Engineer: One arginine on the target stands out at this site, because three aspartates of the nanobody form salt bridges with it. The target is a transposase and inactivated derivative from Gammaproteobacteria, and the sequence may be only one domain of it. Both chains are numbered sequentially from their first residue, so the nanobody's numbers follow no antibody scheme.
Target sequence: MDNFKNTDFNALARSQTSIQMKMRLLALAHFQDGKSRTQISQFLKVSRTSVNKWVHVYLTEGLAGLQEKPRTGSTHIY
Starting nanobody: QVQLVESGGGLVQVGGSLRLSCVVSGSASDDYDSGWYRQAPGKRREMVADIDDDSDPYYAGSVKGRFTISRDNAKKTSYLQMNNVKPEDTGVYYCRLDGDQVYWGQGTQVTVSS
Which arginine is it, and what surrounds it?

Analyst: It is the target's R37, next to the loop G34 to S36. The binder reaches it with D33 in CDR1, D50 in CDR2 and D98 in CDR3. Nearby the target offers a second arginine, R48, along with N52 and H56, while F31 and L59 give greasier surface. The structures are computed, and so is every verdict on whether a change strengthens, weakens or preserves binding; nothing here is measured. The starting design is the first baseline.

Engineer: Take Y58→R + Y59→F + R96→N, two neighbours in CDR2 and one residue in CDR3. How does that variant do?

Analyst: It is predicted to be very harmful, ranking far worse than the baseline, which stays. Before the change, the binder's Y58 lies against the target's H56, Y59 grazes L59 and T60, and R96 covers F31 while its side chain hydrogen-bonds to the backbone of K35. Afterwards the model finds no placement it can trust, so there are no new contacts to read. One likely factor is that R58 adds positive charge to a site already rich in it, but the three mutations can't be separated.

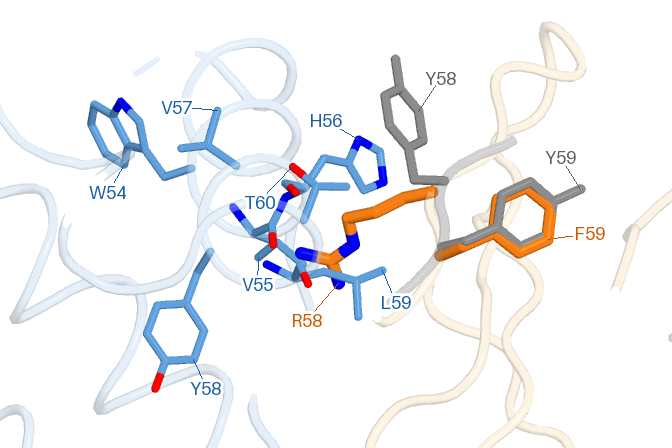
Y58→R and Y59→F, with old side chains gray, new ones orange and target residues such as H56, L59 and T60 blue; the variant is laid onto the earlier design's pose. Each close-up shows one of several predicted models, with close polar atoms joined by dashes; a bond that most other predictions lack is treated as absent in the text.

Engineer: And Y58→V + Y59→M + G99→Q, which returns to the same CDR2 pair and adds a CDR3 glycine?

Analyst: This variant is predicted to be harmless, level with the baseline, so nothing is carried forward. V58 still rests against the target's H56 and also meets T60, and M59 grazes L59 and T60 much as the tyrosine did. The backbone at 99 keeps its hydrogen bond to S36 and adds one to T38. Probably the smaller greasy side chain at 58 makes up for the lost ring, though only the trio was tested.

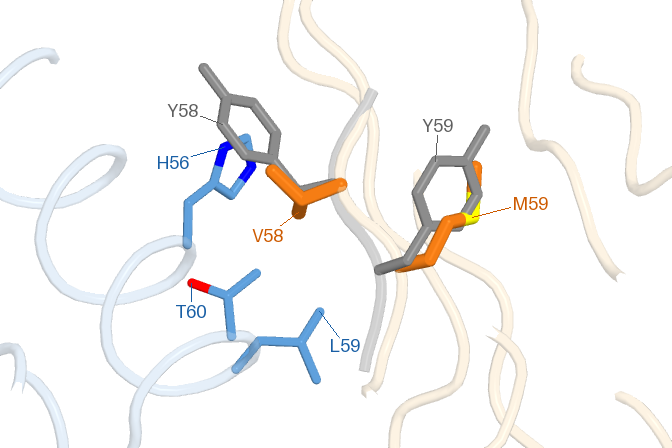
Y58→V and Y59→M beside the target's H56, L59 and T60.

Engineer: What about a single mutation in CDR3, Q101→E?

Analyst: Predicted to be helpful: it ranks better and becomes the new baseline, so E101 is carried forward. The residue itself does little, since Q101 grazes the target's S36 and Q39 and E101 grazes only S36. Elsewhere, the binder's D98 gains a salt bridge with R48, while G99 loses its backbone hydrogen bond to S36. A plausible reading is that an extra negative charge suits a surface carrying K35, R37 and R48.

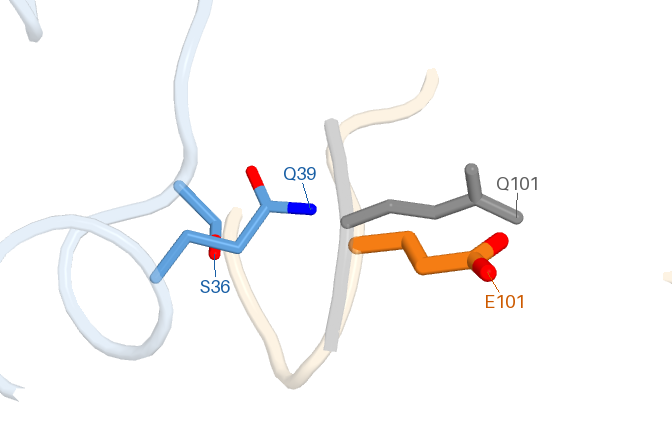
Q101→E near the target's S36 and Q39.

Engineer: Next is D50→Y, in CDR2.

Analyst: That ranks far worse, a large predicted harm from one mutation, and the baseline stands. D50 forms a salt bridge with the target's R37, hydrogen-bonds to H56 and lies against that histidine. With Y50 the model no longer settles on a believable pose. Tyrosine is bulky and carries no negative charge, so it probably can't replace aspartate as R37's partner.

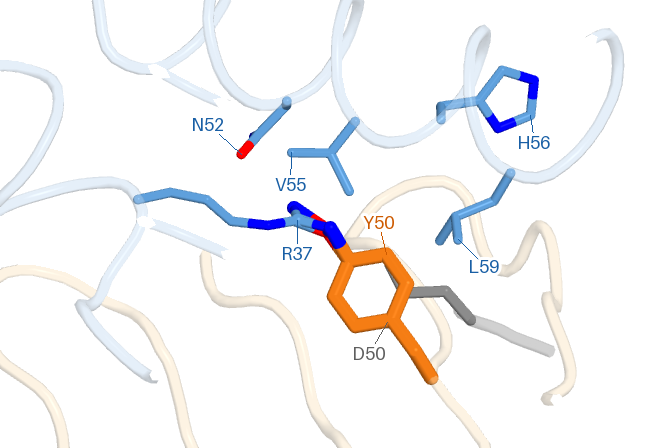
D50→Y among the target's R37, N52, V55, H56 and L59.

Engineer: Consider D33→M + D52→E + Y59→W, one residue in CDR1 and two in CDR2.

Analyst: The variant is predicted to be harmful and ranks worse, so it is dropped. D33 had salt bridges with the target's R37 and R48 and a hydrogen bond to N52; M33 only lies against those three. E52 picks up a salt bridge with R48, as does the binder's D31, but W59 has no steady contact. D98 loses its salt bridge and backbone hydrogen bond to R48, and its packing against R37. The new charge pairs apparently don't repay what is lost, perhaps because methionine has no polar group to offer the arginines. No single mutation can be blamed.

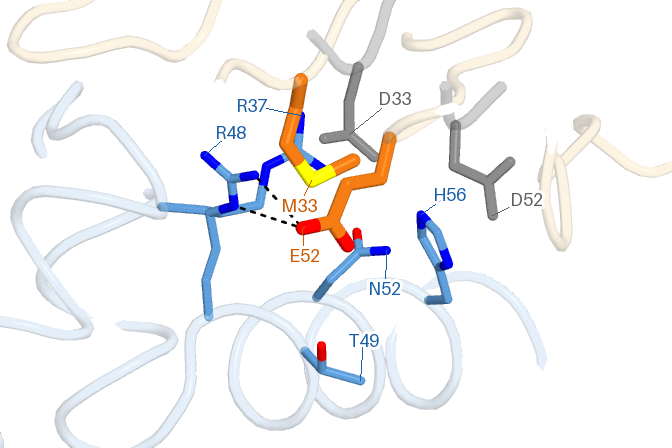
D33→M and D52→E near the target's R37, R48, T49, N52 and H56.

Engineer: How does D33→K + Y58→F fare, again with one mutation in CDR1 and one in CDR2?

Analyst: Far worse than the baseline, which is kept; the pair is predicted to be strongly harmful. D33 faces two arginines of the target, R37 and R48, and Y58 rests on H56. The modelled complex with K33 and F58 has no reliable arrangement. Lysine would put like charge beside both arginines, which is a likely cause, although F58 came along and its share is unknown.

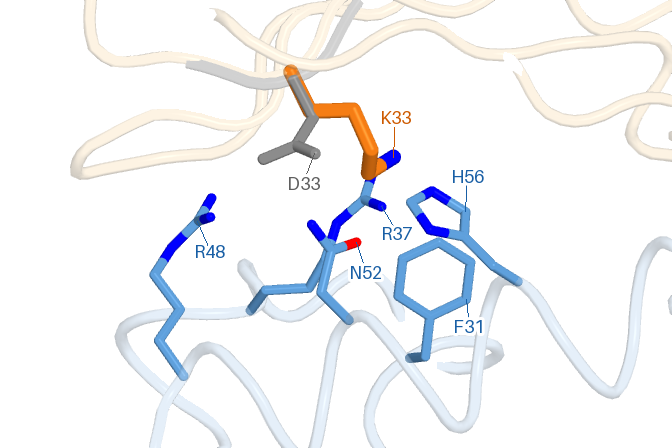
D33→K near the target's F31, R37, R48, N52 and H56, with the variant laid onto the earlier design's pose.

Engineer: Now D33→N + S55→G, in CDR1 and CDR2.

Analyst: Predicted to be helpful. It ranks better and is the new baseline, so N33 and G55 join E101. N33 gives up the salt bridges with the target's R37 and R48, yet it still lies against R37 and hydrogen-bonds to R48 and N52. The binder's D52 also gains a hydrogen bond to N52. Position 55 has no steady contact before or after. Asparagine is about the size of aspartate and stays polar, which may be enough here while D50 and D98 still supply charge to R37. Whether G55 contributes can't be told.

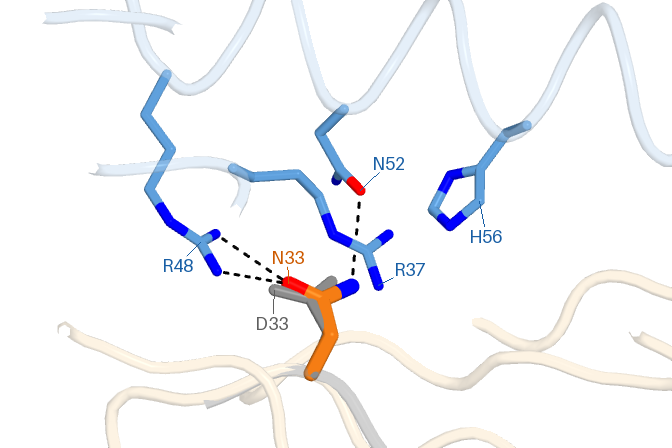
D33→N beside the target's R37, R48, N52 and H56.

Engineer: Then D53→A + G99→S, in CDR2 and CDR3?

Analyst: Harmless, by the prediction; it ranks about level and the baseline is unchanged. Neither D53 nor A53 holds steady contact with the target. At 99 the backbone hydrogen bond to T38 survives, and another forms to S36. Serine is small, so it probably fits where glycine did.

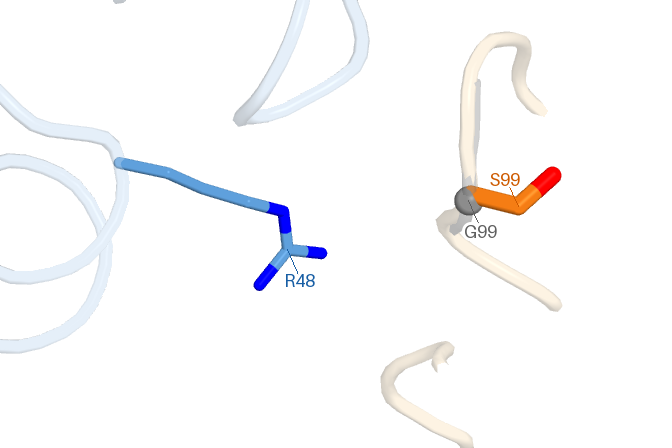
G99→S, with the target's R48 drawn.

Engineer: R96→T + D98→I + G99→H changes three CDR3 residues at once. What does that do?

Analyst: It is predicted to be very harmful and ranks far worse, so the baseline holds. R96 covers the target's F31 and reaches the backbone of K35, despite sitting near the like-charged R37. D98 has salt bridges with R37 and R48, a side-chain hydrogen bond to R37's backbone and a backbone hydrogen bond to R48. With all three replaced, no dependable pose emerges. Isoleucine can't pair with arginine, which probably matters, but the trio shares the blame.

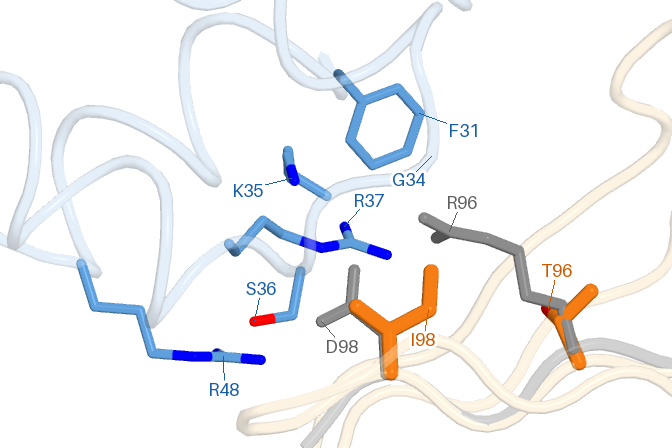
R96→T and D98→I near the target's F31, K35, S36, R37 and R48, with the variant laid onto the earlier design's pose.

Engineer: Try S29→D, a CDR1 mutation.

Analyst: The ranking hardly moves, so this counts as harmless and isn't adopted. Neither the serine nor the aspartate has steady contact with the target. The new charge is probably too far from the site's arginines to matter.

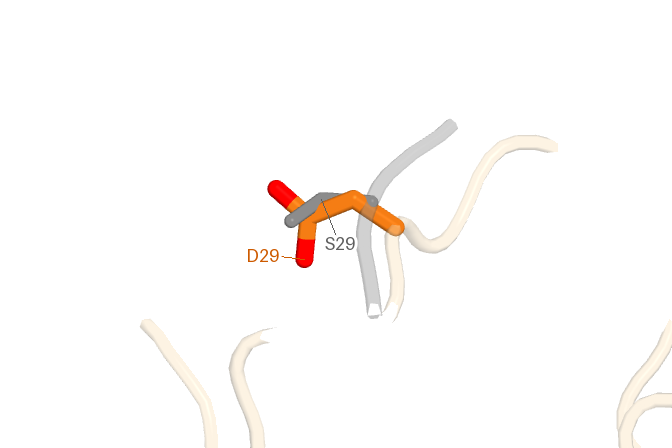
S29→D, with no target residue close enough to be drawn.

Engineer: And its neighbour, A28→I?

Analyst: Harmless as well, predicted to rank about equal to the baseline, which remains. Position 28 has no steady contact with either side chain. The extra greasy bulk most likely never meets the target.

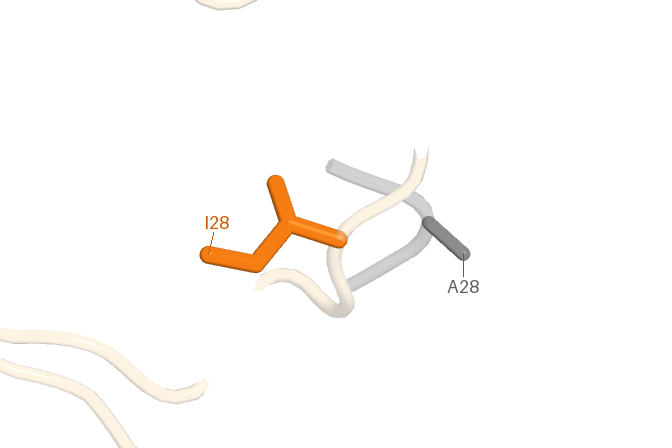
A28→I, with no target residue close enough to be drawn.

Engineer: D100→W puts a large aromatic side chain into CDR3. What follows?

Analyst: No real change in rank: the mutation is predicted to be harmless, and the baseline stays. The backbone at 100 hydrogen-bonds to the target's S36 in both versions. W100 also lies against T38 and Q42, but those contacts bring no predicted gain. The key contact comes from the backbone, which probably explains why so different a side chain is tolerated.

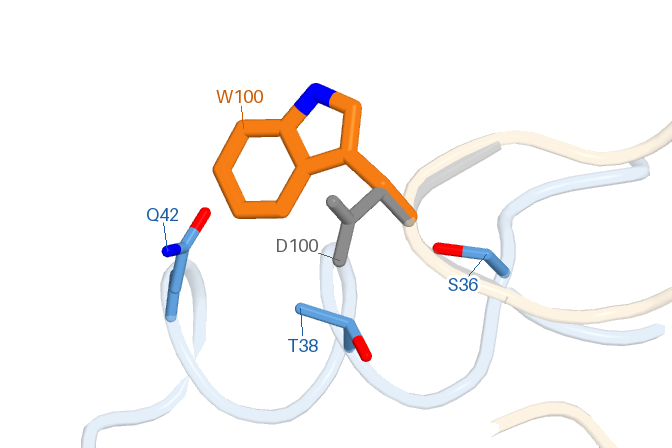
D100→W near the target's S36, T38 and Q42.

Engineer: What of S34→V + D56→T + G99→S, one mutation in each CDR?

Analyst: The trio ranks better and is predicted to be helpful, so V34, T56 and S99 enter the new baseline. The contacts don't explain why. Positions 34 and 56 have no steady contact before or after, and at 99 a backbone hydrogen bond to the target's T38 gives way to light touches on S36 and T38. G99→S was harmless when paired with D53→A, so the gain may lie with V34, T56 or the combination.

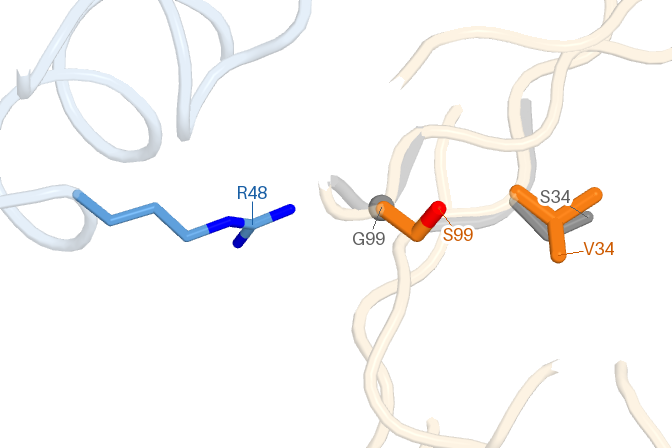
S34→V and G99→S, with the target's R48 drawn.

Engineer: Consider D50→N + R96→H, in CDR2 and CDR3.

Analyst: Far worse, with a large predicted harm, and the baseline is retained. D50's salt bridge with the target's R37 and its contacts with H56 shrink to a graze of R37 by N50. H96 likewise only brushes R37, losing F31 and the backbone of K35. The whole pose shifts: the binder's Y58 now hydrogen-bonds to R37, and M47 leaves F31. Asparagine keeps polarity but not charge, which is probably part of the problem; H96 may be the rest.

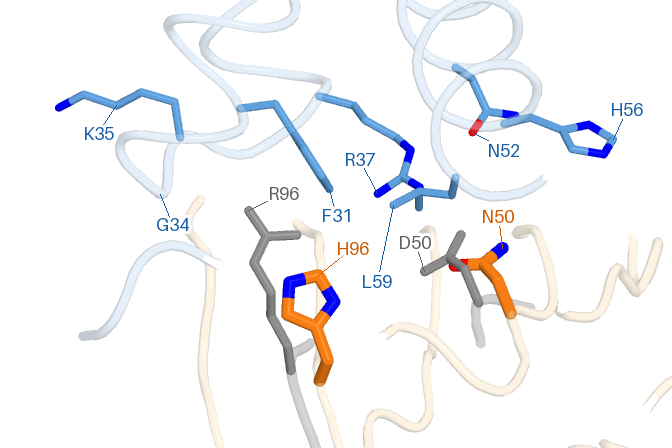
D50→N and R96→H near the target's F31, K35, R37, N52, H56 and L59.

Engineer: D50→E + D98→Q + V102→A keeps the charge at 50 but removes it at 98. How does it rank?

Analyst: Far worse, so it is set aside as strongly harmful by prediction. In the baseline D50 and D98 both pair with the target's R37, D98 also pairs with R48, and V102 rests on S36. The variant yields no pose worth trusting. Glutamine lacks the charge that D98 brings to two arginines, a likely weakness, but the longer E50 and the smaller A102 can't be cleared.

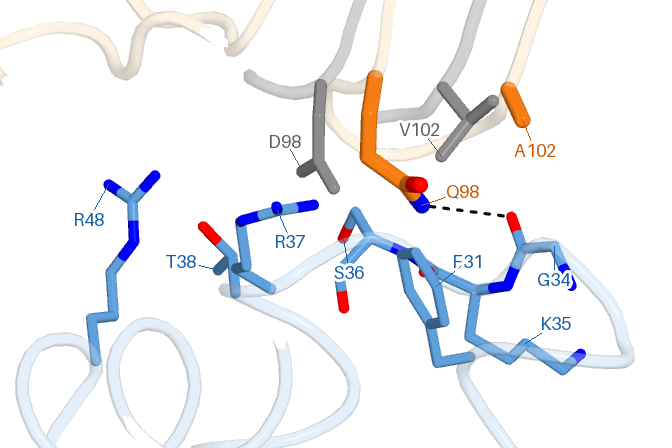
D98→Q and V102→A near the target's K35, S36, R37, T38 and R48.

Engineer: What about D50→S + D52→N, both in CDR2?

Analyst: The pair is predicted to be very harmful and ranks far worse; the baseline stands. S50 has no steady contact, so the links to the target's R37 and H56 vanish. N52 of the binder lies against the target's N52 instead of hydrogen-bonding to it. The pose shifts, Y58 moves from H56 to L59, and R96 loses the backbone of K35. D53 gains a salt bridge with R48, which evidently isn't enough. Serine is short and uncharged, so it probably can't do D50's work, though N52 may share the fault.

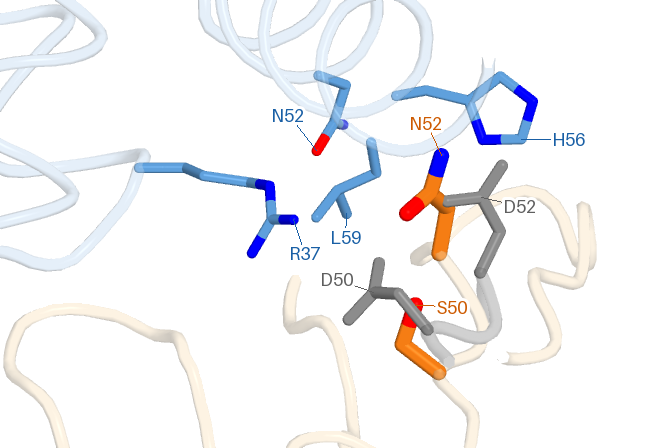
D50→S and D52→N near the target's R37, N52, H56 and L59.

Engineer: And S29→D + D52→P + D100→E, spread over the three CDRs?

Analyst: This one ranks far worse, a severe predicted harm, and isn't kept. D29 still touches nothing steadily, and E100 keeps the backbone hydrogen bond to the target's S36. P52 loses the hydrogen bond to N52 and lies against H56 instead. S29→D alone was harmless, so suspicion falls on P52, whose side chain can't hydrogen-bond; D100→E hasn't been isolated.

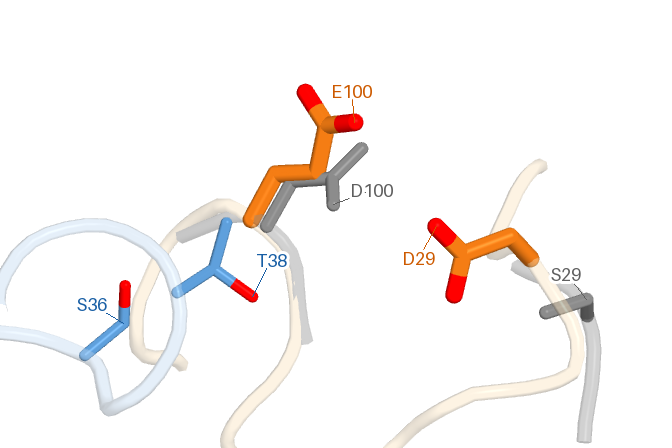
S29→D and D100→E, with the target's S36 and T38 drawn.

Engineer: Now D100→Q by itself.

Analyst: Predicted to be harmless, with a rank close to the baseline's, which doesn't change. The backbone hydrogen bond to the target's S36 persists, and the binder's framework R44 gains one to N6. As with W100, the side chain seems to matter less than the backbone.

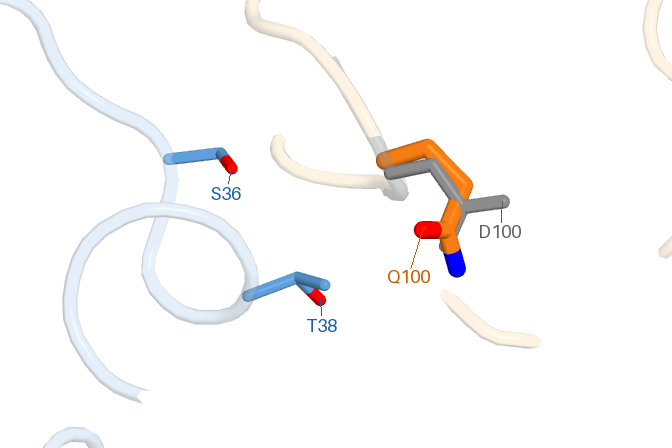
D100→Q near the target's S36 and T38.

Engineer: Y58→Q tests that CDR2 position alone. What is the verdict?

Analyst: Harmful, by prediction: it ranks worse, and the baseline is kept. Y58 lies against the target's H56 and T60, whereas Q58 keeps only H56. Glutamine is more polar and has no ring, so it probably packs less well. V58, which kept both contacts, came in a harmless trio.

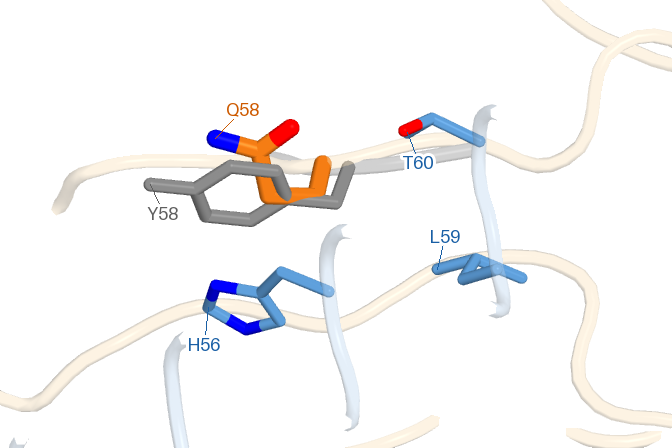
Y58→Q beside the target's H56, L59 and T60.

Engineer: Which design is the overall best, then?

Analyst: The current baseline, which carries D33→N, S34→V, S55→G, D56→T, G99→S and Q101→E. It is predicted to rank far better than the start, with a confidently modelled interface, though whether it really binds is unknown.
Final nanobody: QVQLVESGGGLVQVGGSLRLSCVVSGSASDDYNVGWYRQAPGKRREMVADIDDDGTPYYAGSVKGRFTISRDNAKKTSYLQMNNVKPEDTGVYYCRLDSDEVYWGQGTQVTVSS

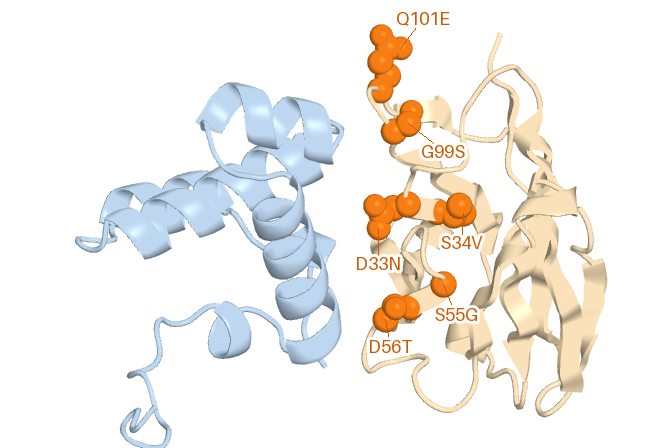
The whole final complex, with the target pale blue, the binder pale orange and the side chains that differ from the start shown as orange spheres.

Engineer: What does this target want from a binder?

Analyst: Above all, the predictions favor negative charge facing the target's R37 and R48. Aspartate at 50 has the clearest support: tyrosine alone is very harmful, and the sets containing asparagine, glutamate or serine all rank far worse. D98 looks just as central, but its replacements were tested only in groups.

At 33, a compact polar side chain is favored. Asparagine belongs to a helpful pair, while methionine and lysine appear in harmful sets. D52 is best left as aspartate, since every set that changes it ranks worse or far worse, though none isolates it.

R96 seems worth keeping for its reach to F31 and the backbone of K35; asparagine, threonine and histidine there all occur in very harmful sets. Position 58 wants a side chain that packs on H56 and T60: tyrosine serves, valine may, and glutamine does less well.

Glutamate at 101 is a helpful mutation in its own right. Position 100 tolerates tryptophan or glutamine, because its backbone makes the contact, and 99 accepts serine. V34, G55 and T56 come from helpful sets, but no contact shows what each adds.

What to avoid is uncharged replacements at 50 and, more tentatively, at 98, and probably new positive charge at 33 or 58. Extra contacts alone are no guide either, since W100 gains some without any predicted benefit.